The starting design is a 118-residue nanobody that sits against helices and adjoining loop residues of its target, an anti-sigma factor antagonist from Acidobacteriota. Every structure and binding outcome described here is a computational prediction rather than a measurement.

Target sequence: MGPNVEIEIRSLGEVRSLGDVKLIKLTGKITLGAAVDRLRENLDELMDNGTIRIILELSEVPMIDSSGIGLLVRCMTAAKQRGGAVKLLNPSKFTVQTLKMIGLLNLFEVFHVQDEAVASFN

Starting nanobody: QWQLVESGGGLVQAGGSLRLSCTASGFTVSTYVMGWYRQTAGNEREWVAFISSVGFILYADSVKGRFTISRDNAKNTVYLQMNSLKPEDTAVYYCATLDYRSVRGDSWGQGTPVTVSS

Residues are numbered sequentially along each chain, not by an antibody scheme. From the nanobody framework, Trp47 lies on the target's Gly70, Val73 and Arg74, Tyr37 meets Thr77, Glu44 forms a salt bridge with Arg82, and the Arg45 backbone hydrogen-bonds to Gln81. Val33 of CDR1 and Phe50, Val54, Phe56 and Leu58 of CDR2 cover a largely nonpolar target surface comprising Ser66, Ile69, Val73, Ile102, Leu104 and Leu107. In CDR3, Leu98 touches target Leu107, and Tyr100 runs alongside target residues Asn106 to Glu109. Each mutant is compared with the parent sequence, meaning the best design up to that point.

## Mutant 1: F56W

In mutant F56W, predicted target binding is diminished. Phe56 in CDR2 rests on the target's Ile102 and Leu104, whereas tryptophan keeps Ile102 and exchanges Leu104 for Ser66. Binder Tyr59 and Asp61 gain polar interactions with target Arg74, but packing on target Ile69 and Thr77 is lost, which may outweigh them. Phe56 is retained.

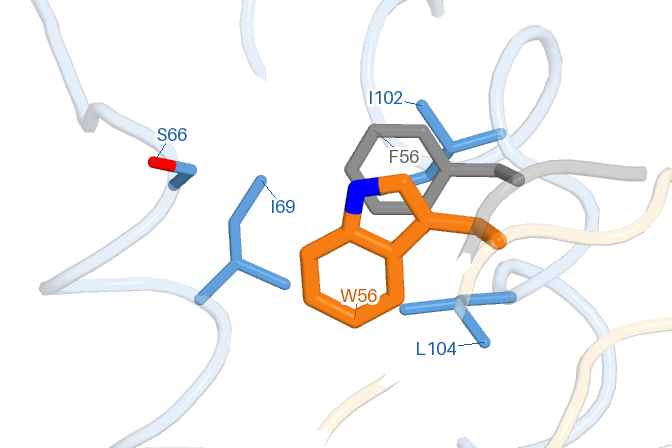
F56W, with the old side chain in gray, the new one in orange, and target residues Ser66, Ile69, Ile102 and Leu104 in blue. The close-ups each come from a single predicted structure, whose polar contacts are dashed; some don't hold up in repeat predictions, and the text doesn't count them.

## Mutant 2: V33W

Computed binding strength for the V33W variant is far lower than for the parent sequence. Val33 in CDR1 fits against the target's Leu104 and Leu107, and with tryptophan there the nanobody cannot be placed reliably. The indole is probably too bulky for the space, and valine stays.

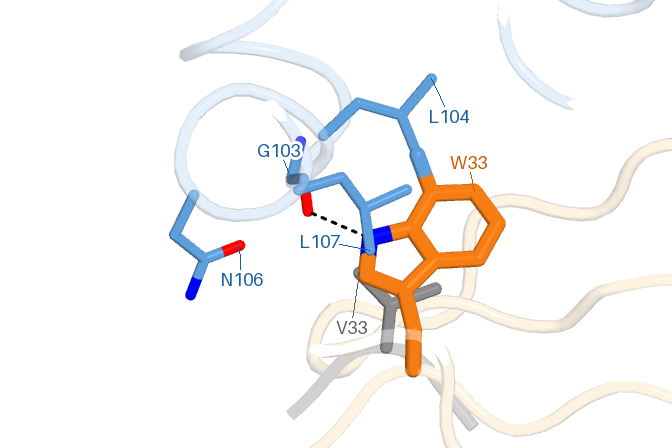
V33W shown with target residues Gly103, Leu104, Asn106 and Leu107.

## Mutant 3: S102G

The S102G mutation is expected to leave the nanobody less able to bind the target. Serine and glycine alike only graze target Lys80 from this CDR3 position. Elsewhere, binder Phe50 and Leu58 lose target Leu104 and Ile69 respectively, while Asp99 gains target Asn106. Glycine may act indirectly by loosening the loop, and it is not kept.

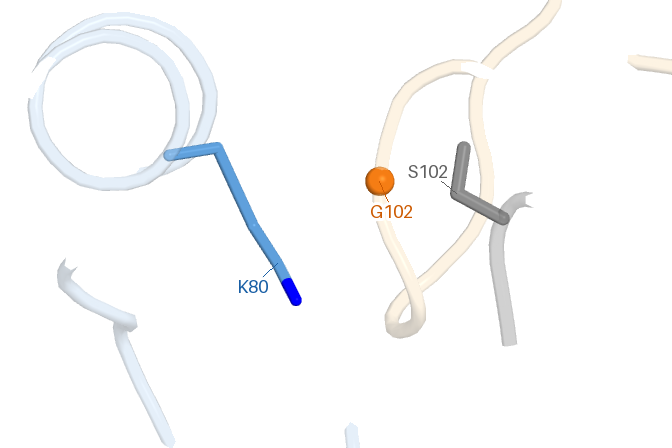
S102G beside the target's Lys80.

## Mutant 4: L58G

For L58G, modelled binding to the target is lower. Leu58 in CDR2 leans on Ser66 and Ile69 of a target helix, and glycine, having no side chain, makes no lasting contact. A new contact between binder Asp99 and target Asn106 apparently fails to compensate, so leucine remains.

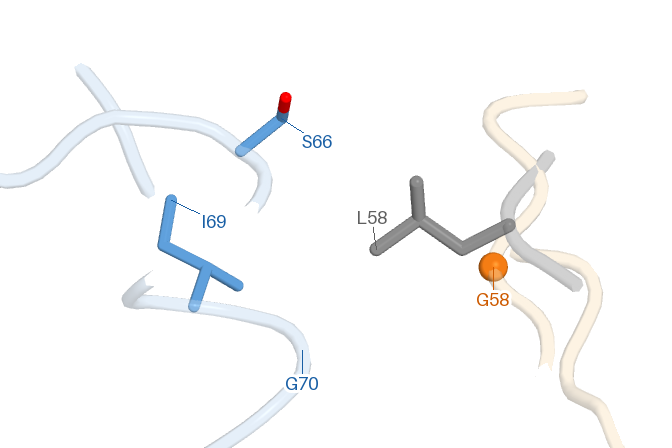
L58G with Ser66, Ile69 and Gly70 of the target.

## Mutant 5: V54S

Predicted binding after V54S moves sharply downward relative to the parent sequence. Val54 in CDR2 packs against target Ile102, while serine hydrogen-bonds to that residue's backbone. The binder's Asp99 backbone also gains a bond to target Lys80, but Leu58 loses target Ile69. Because polar groups must give up water to pair, the new bonds may repay little of the lost hydrophobic contact. The mutation is dropped.

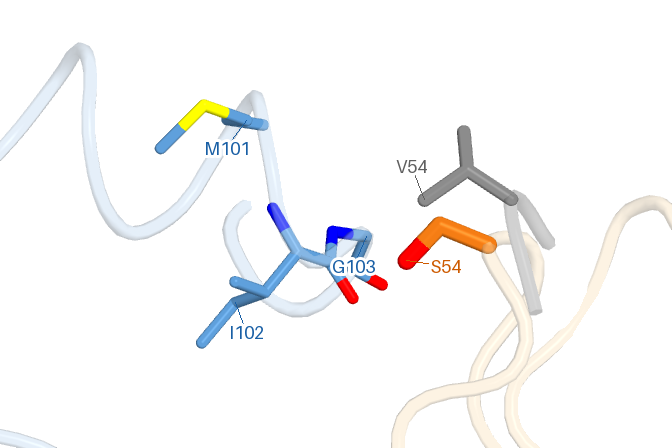
V54S near target residues Met101, Ile102 and Gly103.

## Mutant 6: S52T

Mutant S52T shows diminished target binding in the prediction. Ser52 in CDR2 hydrogen-bonds to the backbone of target Ile102 and touches Gly103. Threonine preserves both interactions and adds packing on Ile102 and Leu104, while binder Arg45 and Trp108 settle against target Gln81. However, binder Phe56 loses Leu104 and Leu58 loses Ile69, suggesting that the extra methyl group displaces useful neighbours. Serine is kept.

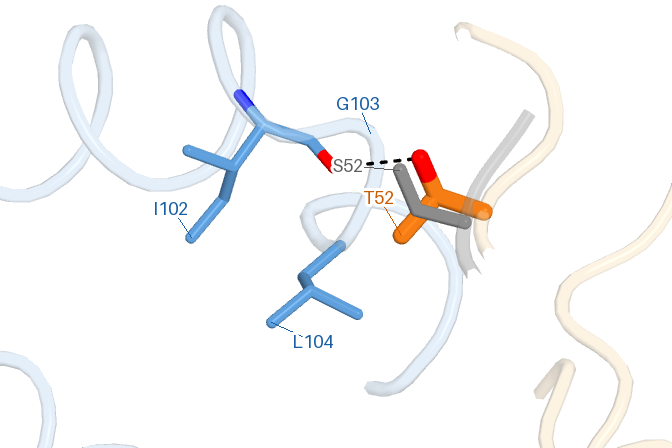
S52T and the target's Ile102, Gly103 and Leu104.

## Mutant 7: V54F

Modelled binding strength for V54F is much lower than for the parent sequence. The nanobody shifts on the target, so that residue 54 meets target Arg74 instead of Ile102, and the hydrogen bond from binder Arg45 to target Gln81 disappears. The original arrangement seems unable to accommodate a ring here, and Val54 stands.

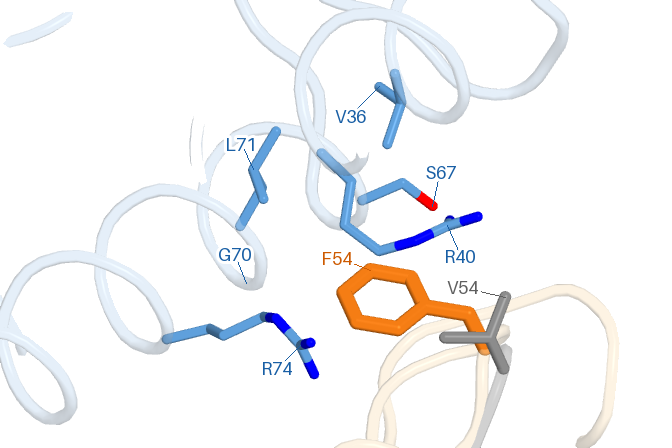
V54F, with the old binder superimposed on the new pose, among target residues including Arg40, Gly70, Leu71 and Arg74.

## Mutant 8: Y100E

Y100E is predicted to leave the nanobody far less able to bind. Tyr100 in CDR3 makes a backbone-to-backbone hydrogen bond with target Asn106 and lies against Asn106, Leu107, Phe108 and Glu109. The mutant yields no trustworthy complex and is discarded. Lost nonpolar surface and repulsion from Glu109 are plausible causes, though no contacts are available to confirm either.

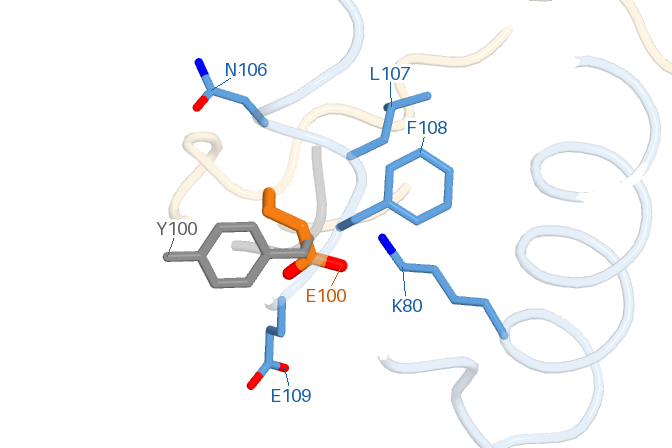
Y100E with target Lys80 and the stretch from Asn106 to Glu109.

## Mutant 9: R101H

For R101H, computed binding to the target is lower. Arg101 in CDR3 has no persistent partner on the target, whereas histidine reaches its Asn106. This added contact does not explain the decline. The parent sequence is unchanged.

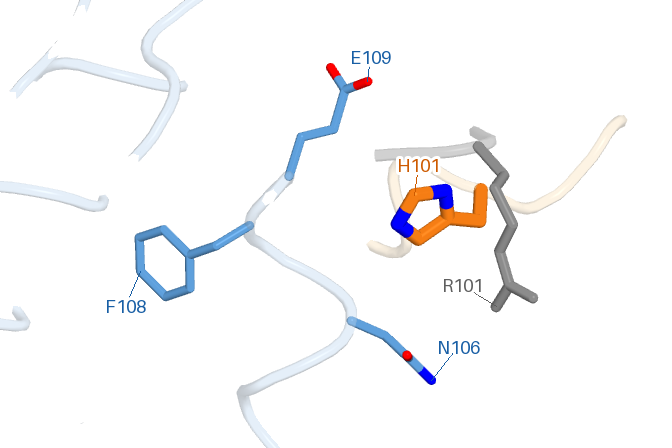
R101H alongside target residues Asn106, Phe108 and Glu109.

## Mutant 10: F50I

Relative to the parent sequence, predicted binding after F50I moves strongly upward. Both side chains at this CDR2 position touch the target's Val73 and Leu104, so a change of partners cannot account for the gain. A compact, branched side chain may fit between these two aliphatic residues better than a flat ring does. F50I is carried forward into the parent sequence.

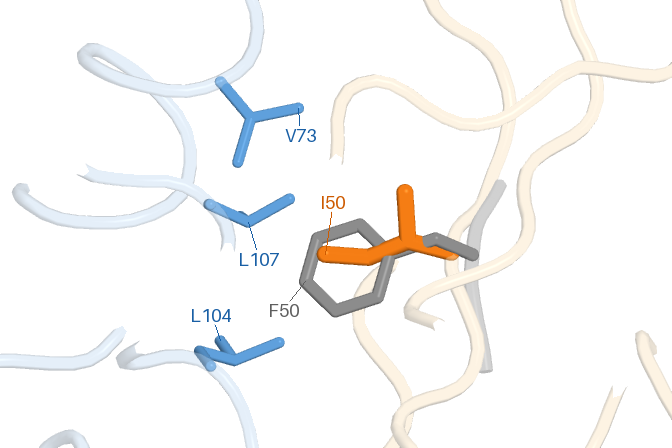
F50I with the target's Val73, Leu104 and Leu107.

## Mutant 11: V54S with Ile50

When V54S is made in the F50I background, expected target binding is diminished. Serine again replaces packing on target Ile102 with a hydrogen bond to its backbone. The penalty is less severe than before, perhaps because no other contact is lost, but both backgrounds favor valine, which is retained.

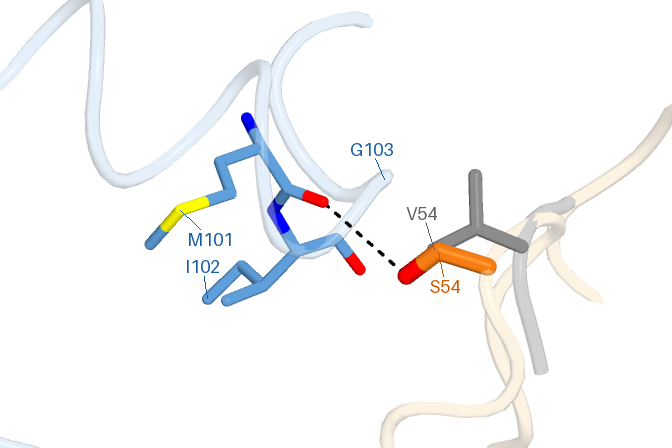
V54S shown against Met101, Ile102 and Gly103 of the target.

## Mutant 12: Y100I

Predicted binding strength for the Y100I variant is higher than for the parent sequence. In this background Tyr100 touches target Asn106, Phe108 and Glu109. Isoleucine keeps the first two, along with the backbone hydrogen bond to Asn106, and gives up Glu109. A smaller hydrophobic residue may let CDR3 sit more comfortably while staying clear of the charged side chain. Y100I joins F50I in the parent sequence.

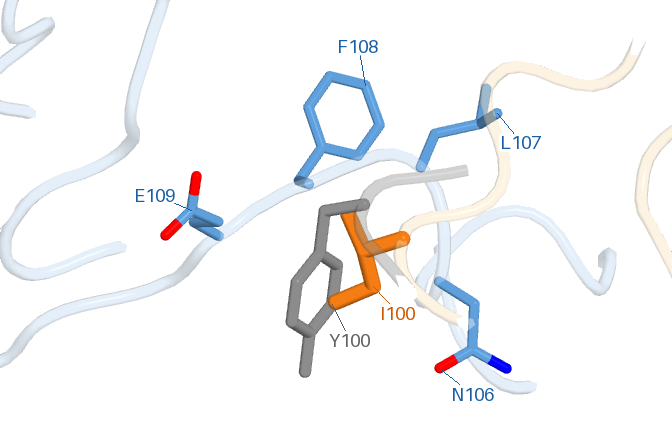
Y100I beside target residues Asn106, Leu107, Phe108 and Glu109.

## Mutant 13: L58D

L58D is expected to leave the binder much less able to bind the target. Leucine's contacts with target Ser66 and Ile69 give way to a glancing approach to Gly70. Binder Trp47 and Ser52 also lose target Gly70 and Leu104 respectively, although Ile100 gains Glu109. A carboxylate is probably costly to hold against this mostly nonpolar helix face, and Leu58 stays.

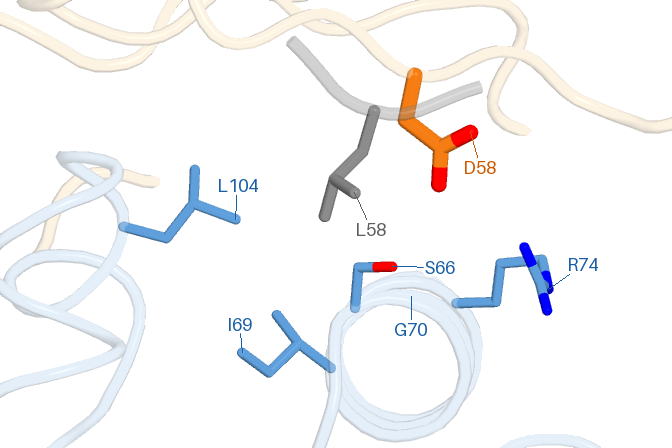
L58D with target residues Ser66, Ile69, Gly70, Arg74 and Leu104.

## Mutant 14: S53G

For S53G, modelled binding to the target is roughly steady. Ser53 in CDR2 only brushes target Gly103, and glycine makes no consistent contact, so the side chain appears to contribute little. The mutation is not carried forward.

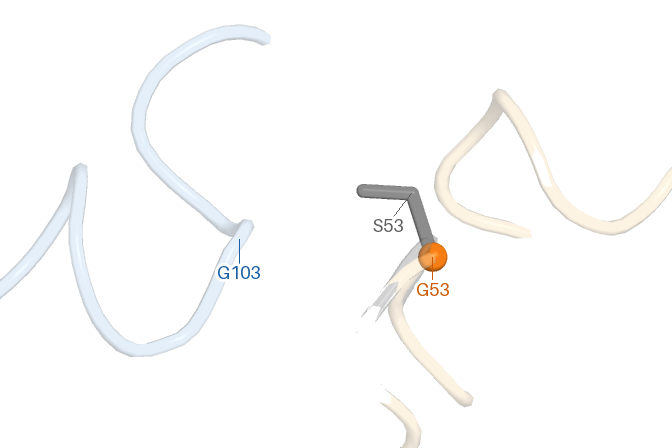
S53G next to the target's Gly103.

## Mutant 15: I100W

Computed binding after I100W moves downward from that of the parent sequence. Tryptophan retains the backbone hydrogen bond and the packing on target Asn106 and Phe108, and adds Leu107 and Glu109. Yet binder Trp47, Leu58 and Leu98 lose target Thr77, Ser66 and Lys80 respectively. The large ring may win local contact at the expense of the wider fit. Ile100 is kept.

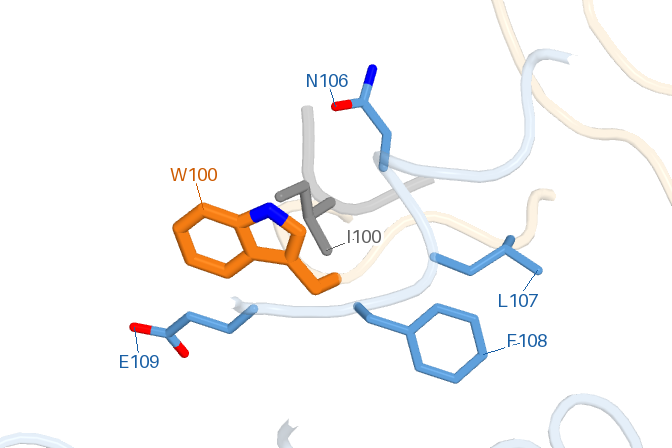
I100W and the target segment from Asn106 to Glu109.

## Mutant 16: I50M

In mutant I50M, predicted target binding is diminished. Methionine keeps target Val73 but reaches Leu107 in place of Leu104. Binder Arg45 loses its hydrogen bond to target Gln81, and Trp47 and Leu58 come away from target Gly70 and Ser66. The longer, more flexible side chain may seat the nanobody less snugly, and isoleucine remains.

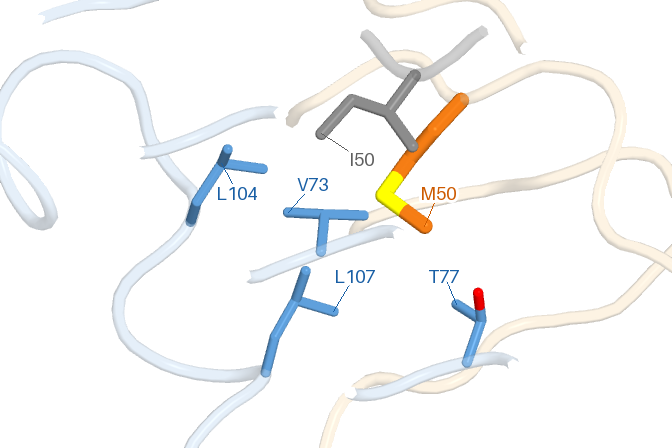
I50M among target residues Val73, Thr77, Leu104 and Leu107.

## The final design and the target's preferences

The best design overall is F50I/Y100I, which has a confidently modelled interface and is predicted to bind far better than the starting nanobody.

Final sequence: QWQLVESGGGLVQAGGSLRLSCTASGFTVSTYVMGWYRQTAGNEREWVAIISSVGFILYADSVKGRFTISRDNAKNTVYLQMNSLKPEDTAVYYCATLDIRSVRGDSWGQGTPVTVSS

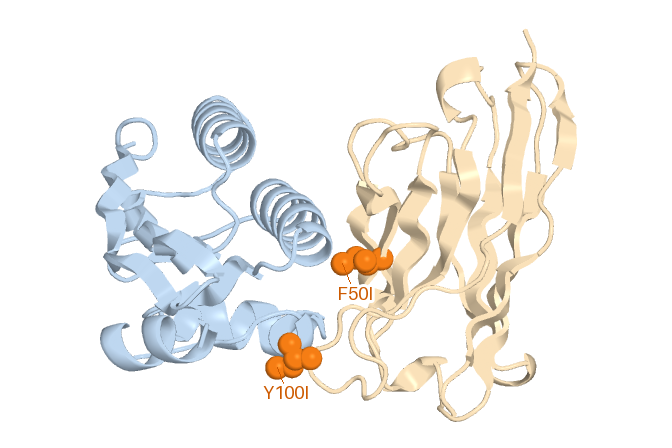
The whole final complex, with the target in pale blue, the binder in pale orange, and the side chains changed by F50I/Y100I as orange spheres.

The predictions favor compact, branched hydrophobic side chains at several binder positions: Ile50 against target Val73 and Leu104, Val33 against Leu104 and Leu107, Val54 against Ile102, and Leu58 against Ser66 and Ile69. At position 100 they prefer isoleucine, touching target Asn106 and Phe108 while its backbone bonds to Asn106. Near target Ile102, they favor a small hydrogen-bonding serine at position 52 and phenylalanine over tryptophan at 56.

The framework also carries part of the modelled interface, although no mutant tests it. Trp47 and Tyr37 lie along the target helix from Gly70 to Thr77, Arg45 bonds to target Gln81, and Glu44 and Asp61 form salt bridges with target Arg82 and Arg40.

The predictions disfavor large rings at binder positions 33, 50, 54 and 100, methionine at 50, acidic residues at 58 and 100, serine at 54, histidine at 101, and glycine at 58 or 102. Extra local contacts often come with losses elsewhere, so the computed preference is for side chains that fit their own site while leaving the rest of the interface seated.